Scientist: An exposed strand edge offers backbone hydrogen bonds, but water already satisfies them, and the surface nearby mixes oily and charged side chains. How does a minibinder compete with water at such a site on this DUF5615 domain-containing protein from Bacteroidota?

Target sequence: MKALCDVHIAFKVVYFLQKNGIETKHVNELPNGCFTADPEICDFADQGDYVMITKDADFLDSFLLQKSPRKLLKINLGNITTSRLIAILEENIDYLKSFFETNEGCIEIYSDRIFAYKPN

Starting binder: AVREIIKEFFKKLRSLSKDELRVVGVINGPPSIKEIQKALYLRLKRAIYKRFLERLREAARAA

Modelled complex:
Amino acid sequence: MKALCDVHIAFKVVYFLQKNGIETKHVNELPNGCFTADPEICDFADQGDYVMITKDADFLDSFLLQKSPRKLLKINLGNITTSRLIAILEENIDYLKSFFETNEGCIEIYSDRIFAYKPN
Amino acid sequence: AVREIIKEFFKKLRSLSKDELRVVGVINGPPSIKEIQKALYLRLKRAIYKRFLERLREAARAA
């Protein structure tokens, strides 16, 4: 599993994922940094087989309508601390790895549930 | 052009299947898989509508 974190994901999350053996990049590390257009971010993720990690509904809409990015982790937690997000990711890291290593699809994280789905 | 965007929108809605997405797993709670499938179908329709409105607005600005 490889991950690409969008601009709204703290670098502390990137470091956490790397500590768990997940090759992880932040969008700020791309040539155009935080000004990288959404289609370009999606193309980068798909070409490198990165799971796009985002809070932004625009990436979810793109997954739903265009099936890109083909691997998406959507964070639906509202105003949450970075430490709490990391705790949730840590609790579920094995499931996340297992799903994205064998599937193209989306995992959505809510405060009361996590669910996974994919195109037919 | 606006007319082509409208045609594409109605074509997309007419062809939309309730089986476009399949729930594969649920962790830590309700609702049922059936309820999640229904919510995903409705979200997909909303995303199509939102995309349609964005394209219309962009086309109007270019005119």

Colleague: We can compare each mutant with the parent, the best design so far. All the structures and binding effects here come from computation, with none measured at the bench.

Scientist: What does L21F do, on the binder's strand? The starting design has no reliable pose, so the leucine's contacts are unknown.

Colleague: It is predicted to stabilize the complex, and this mutant becomes the parent. F21 nestles among target F63, L64, K67, Y117, K118 and P119. The ring probably anchors the binder by bridging the target's helix and strand.

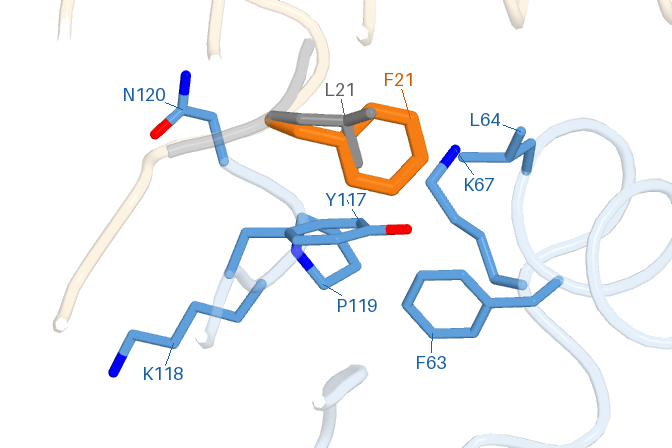
L21F beside target F63, L64, K67 and Y117, with the old side chain gray, the new one orange and target residues blue. Here and below, any dashes link polar atoms that lie close in one sampled model; the text follows the consensus of the predictions, so the two can differ.

Scientist: And V23Y+P31A? Strand residue V23 grazes target A116 and Y117, while loop residue P31 rests against target R113.

Colleague: The pair is computed to be unfavorable, and no dependable pose emerges. Tyrosine may crowd the strand or alanine may loosen the loop, but the effects cannot be separated.

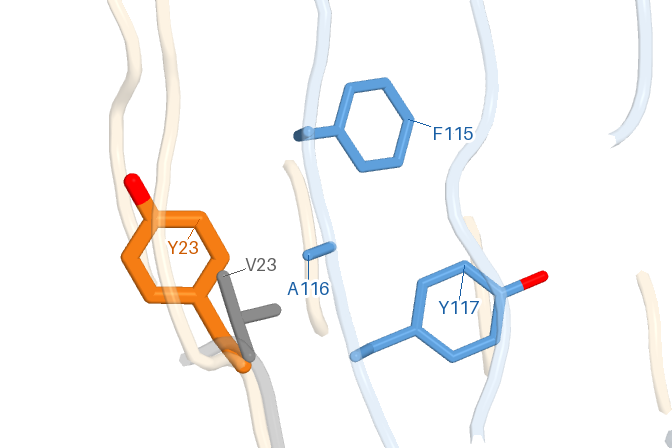
V23Y near target F115, A116 and Y117.

Scientist: A47, in the binder's second helix, sits against target D61 and L65. What about A47Y?

Colleague: That mutant is predicted to bind far more weakly. Its placement becomes uncertain, plausibly because the helices approach too closely here to admit a ring.

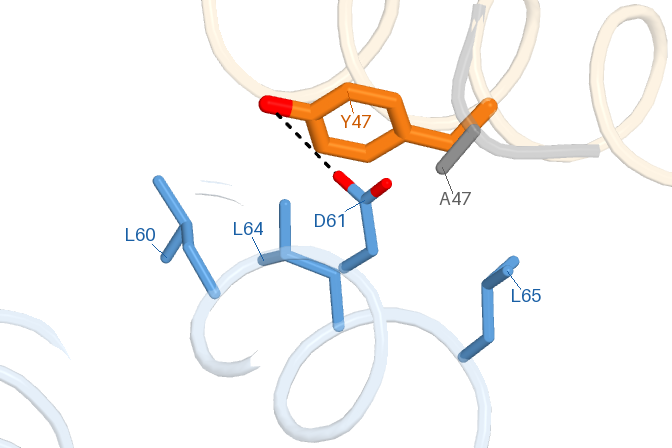
A47Y with target L60, D61, L64 and L65.

Scientist: F21I+I27A replaces the bridging ring along with I27, which touches target Y95 and pairs its backbone with target I114. What happens?

Colleague: Together they are predicted to destabilize the complex greatly, leaving no trustworthy pose. Both remove nonpolar surface from the strand, so either could be responsible.

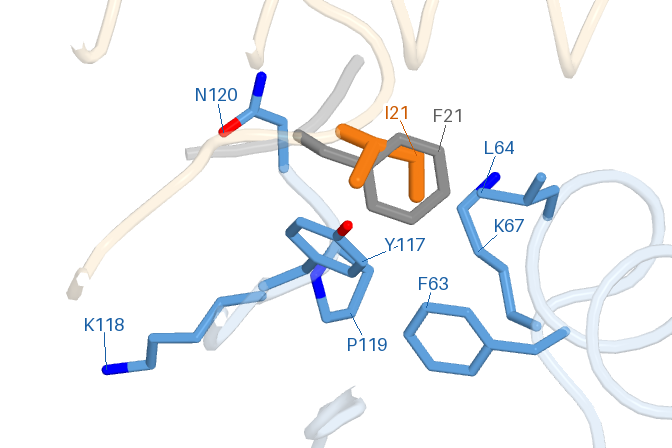
F21I amid target F63, L64, K67 and Y117.

Scientist: How about L44F, where the second helix meets target L64?

Colleague: It is computed to be unfavorable. F44 reaches target L64 and L65, and binder E20 gains a salt bridge to target K67, so the contacts alone don't explain the loss.

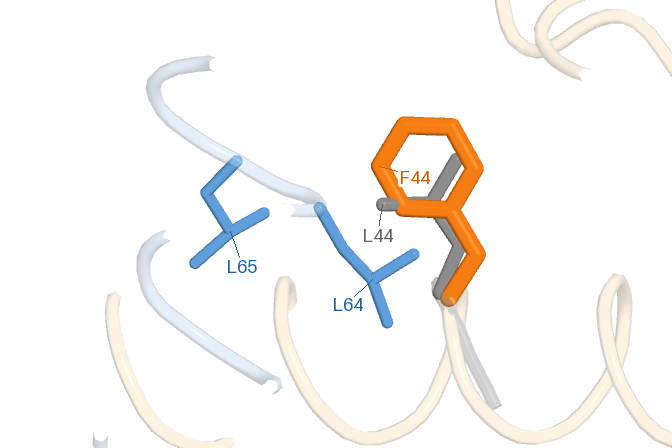
L44F beside target L64 and L65.

Scientist: Consider F21L+R22K. F21 spans the target's helix and strand. R22 pairs backbones with target K118, near its like charge, and hydrogen bonds to target N120.

Colleague: This mutant is predicted to bind more weakly. L21 touches only target Y117, and K22 keeps only the backbone bond. Lost packing is a likely cause, though the missing bond to target N120 could contribute.

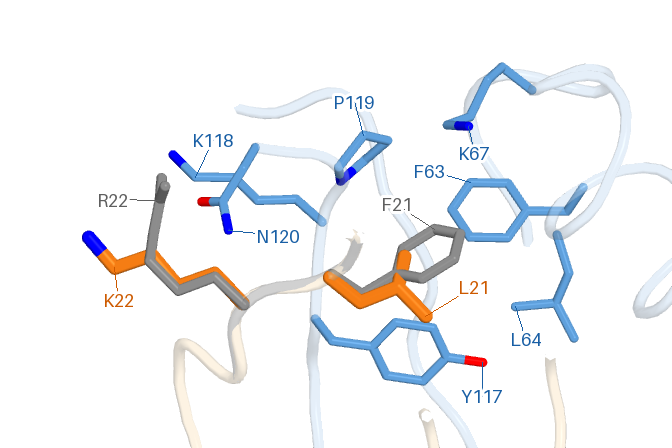
F21L+R22K with target F63, L64, Y117, K118 and N120.

Scientist: What of F21W+N28P? It enlarges that same ring and replaces strand residue N28, which only brushes target D112 and R113.

Colleague: The combination is computed to be strongly unfavorable, with no settled pose. Tryptophan may be too bulky, and proline lacks the backbone NH used in strand pairing. Neither is tested alone.

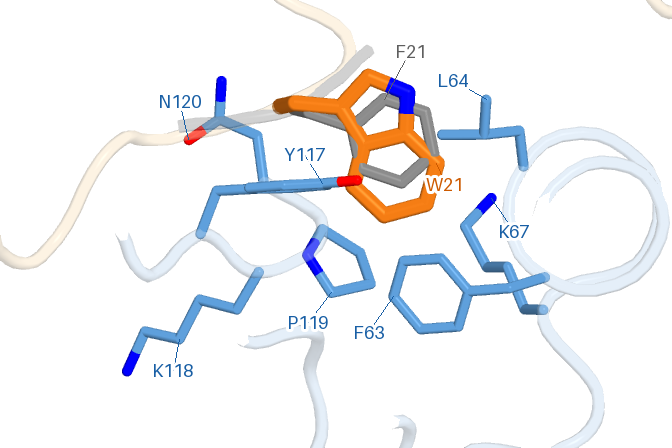
F21W among target F63, L64, K67 and Y117.

Scientist: And I27R+I48L? I27 lies on target Y95 and bonds to target I114's backbone, while helical I48 contacts target L65.

Colleague: These edits are predicted to stabilize the complex, and both carry forward. R27 and L48 keep the same partners, leaving the gain unexplained. Arginine's long hydrocarbon stem can apparently stand in for isoleucine against the tyrosine.

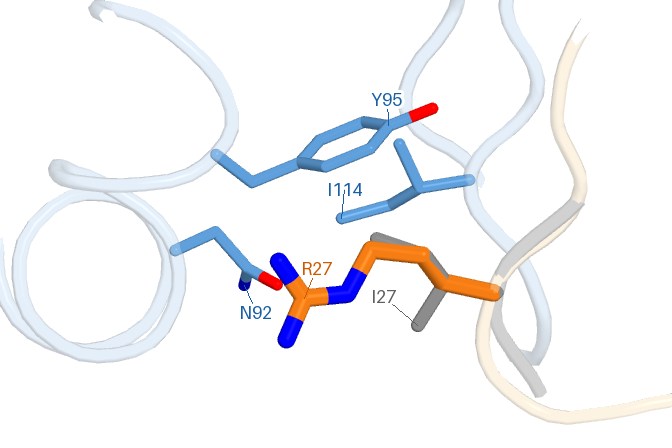
I27R near target N92, Y95 and I114.

Scientist: In R22N+I36R, the outgoing arginine contacts target K118 and N120, and helical I36 leans on target F115. How does it fare?

Colleague: It is predicted to bind much more weakly. N22 keeps the hydrogen bonds but loses packing, while R36 still meets target F115 and forms a salt bridge with target E108. Binder R43 switches from target E108 to target D61, F21 loses target Y117, and V24 loses target F99. The interface seems to shift at the expense of strand packing.

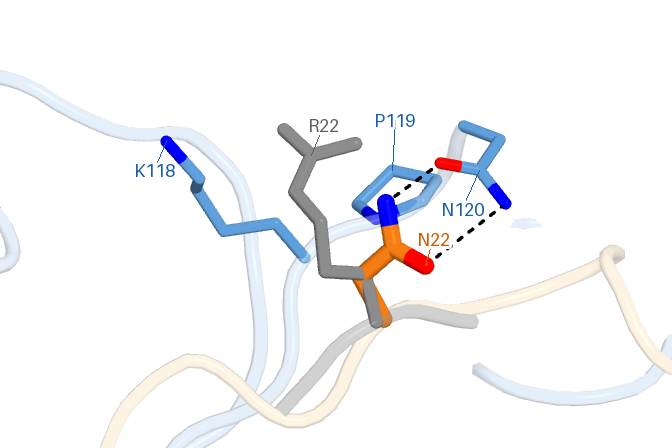
R22N beside target K118, P119 and N120.

Scientist: What about P31R+L40V? In this parent P31 has no consistent partner, and helical L40 touches target Y117.

Colleague: The pair is computed to be favorable and joins the parent. R31 lies against target R113 despite their like charges, V40 retains target Y117, and binder R43 loses its bonds to target E108 and Y110. Improved packing may outweigh those costs, but neither edit can claim the credit.

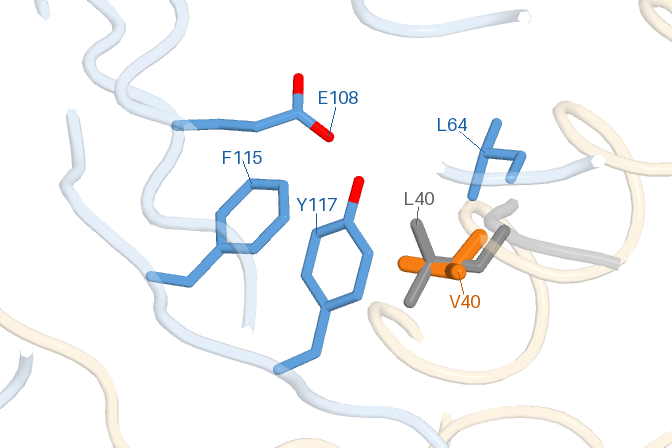
L40V with target L64, E108, F115 and Y117.

Scientist: Take R27L+R31E+R51T. R27 now hydrogen bonds to target N92 besides meeting target Y95 and I114. R31 touches target R113, and helical R51 rests on target L65.

Colleague: That set is predicted to destabilize the complex. E31 gains a salt bridge with target R113, but L27 loses the hydrogen bond to target N92 and T51 scarcely reaches target L65. Those losses may exceed the value of the new charge pair.

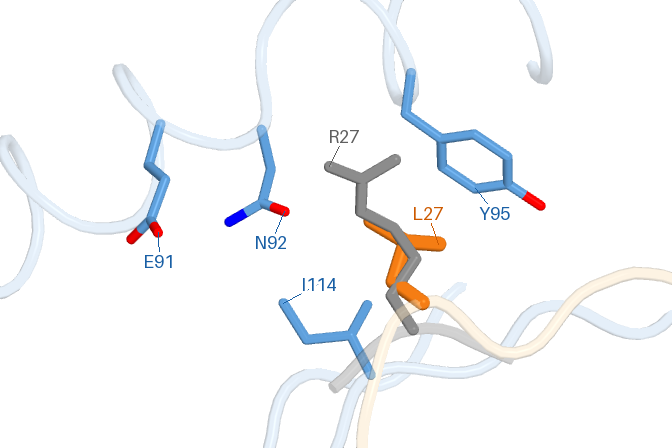
R27L near target E91, N92, Y95 and I114.

Scientist: And E54R, at a helix position with no lasting target contact?

Colleague: It is computed to be roughly neutral, so the parent stays. R54 also finds no steady partner, which probably explains it, although binder R43 regains its bonds to target E108 and Y110.

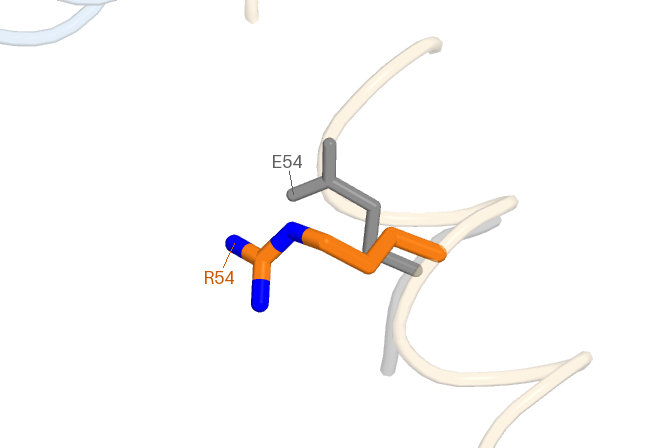
E54R, with no target residue close enough to draw.

Scientist: L48 sits against target L65. What does L48F do?

Colleague: The mutant is predicted to bind more weakly. F48 meets the same leucine, and binder R43 again recovers its bonds. The contacts reveal no penalty, though a rigid ring may fit less comfortably.

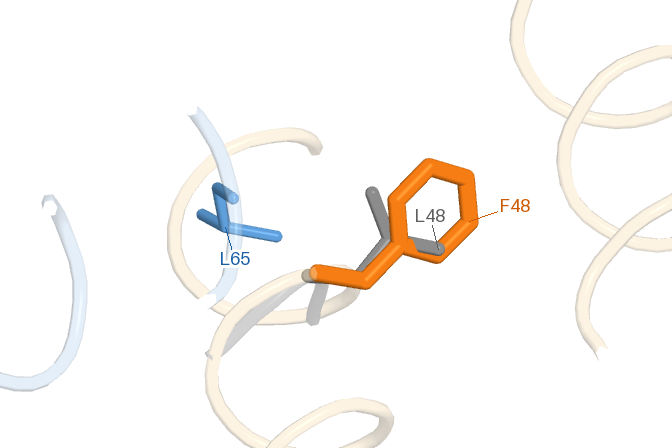
L48F beside target L65.

Scientist: How about D19S+N28W+L44R? Loop residue D19 has a backbone hydrogen bond with target N120, N28 skims target N92, D112, R113 and I114, and L44 contacts target L64.

Colleague: This combination is computed to be unfavorable. S19 and R44 keep those partners, and W28 adds packing and a backbone bond to target I114, but F21 loses target K67. Placing a charge against target L64 may be costly, though no edit is isolated.

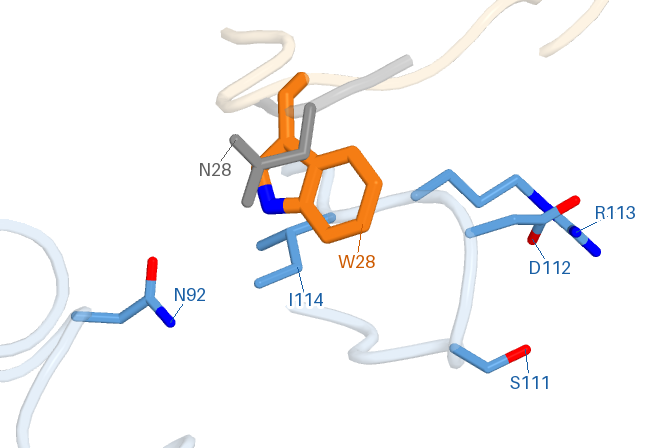
N28W with target N92, D112, R113 and I114.

Scientist: I36L+A39E+K50R lies along the second helix. I36 touches target F115, A39 has no regular partner, and K50 forms salt bridges with target D58 and D61. What follows?

Colleague: The mutant is predicted to bind more tightly and becomes the parent. L36 keeps target F115, E39 forms a salt bridge with target R113, and R50 keeps its bridges while adding packing on target D61. Binder R27 and N28 also gain hydrogen bonds to the backbones of target E91 and I114, respectively. Better charge matching plausibly helps, but the gain belongs to the whole set.

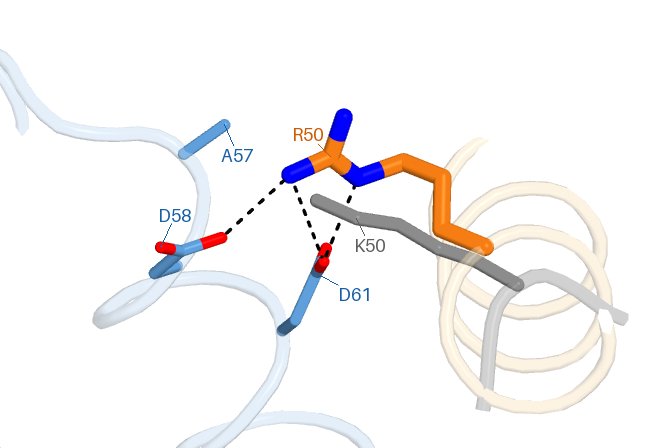
K50R near target A57, D58 and D61.

Scientist: What about R22A, given R22's backbone pairing with target K118 and hydrogen bond to target N120?

Colleague: Predicted binding is essentially unchanged, and the parent keeps R22. A22 retains just the backbone bond. Relief from repulsion by target K118 may offset the lost hydrogen bond.

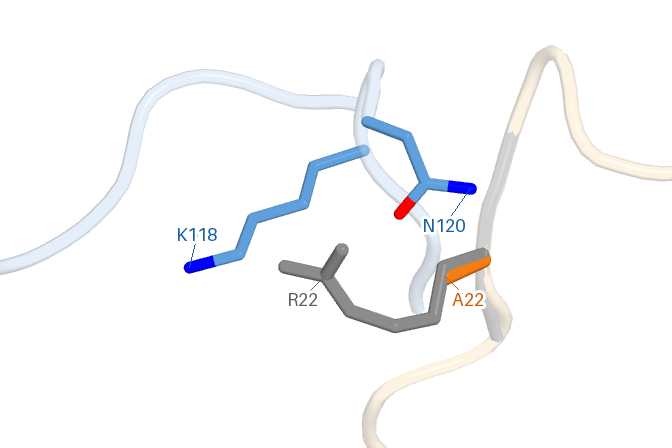
R22A beside target K118 and N120.

Scientist: And F21L alone? The ring still contacts target F63, L64, K67, Y117, K118 and P119.

Colleague: It is predicted to destabilize the complex. L21 reaches only target Y117 and P119, and binder E20 loses its salt bridge to target K67. This supports the idea that phenylalanine matters because it also reaches the target's helix.

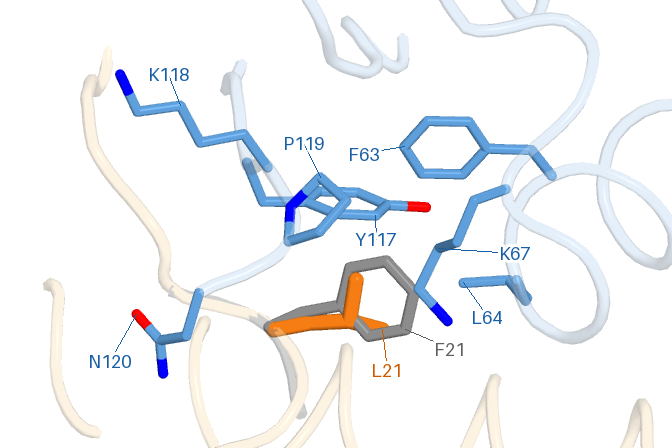
F21L amid target F63, L64, K67, Y117 and P119.

Scientist: Which design is best overall?

Colleague: It carries L21F+I27R+P31R+I36L+A39E+L40V+I48L+K50R. It is predicted to bind far more tightly than the start, with a confidently modelled interface.

Final binder: AVREIIKEFFKKLRSLSKDEFRVVGVRNGPRSIKELQKEVYLRLKRALYRRFLERLREAARAA

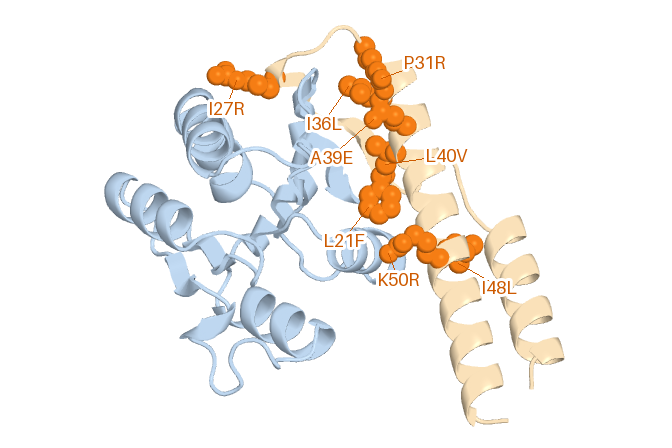
The final complex, with the target pale blue, the binder pale orange and side chains that differ from the start as orange spheres.

Scientist: So what does this target want from a binder?

Colleague: The predictions favor a strand that pairs its backbone with target I114, A116 and K118, anchored by phenylalanine at binder position 21. V24 covers target F99, and a long polar side chain at 27, here arginine, meets both target Y95 and N92. Position 22 seems to work mainly through its backbone.

Along the helix, the favored design puts aliphatic residues at 36, 40, 44 and 48 against target F115, Y117, L64 and L65, respectively, and keeps a small alanine at 47. Glutamate at 39 faces target R113 and arginine at 50 faces target D58 and D61, though their separate contributions are unknown.

The predictions argue against aromatic rings at 44, 47 and 48, against shrinking F21 to leucine, and against gaining a salt bridge at the price of existing packing.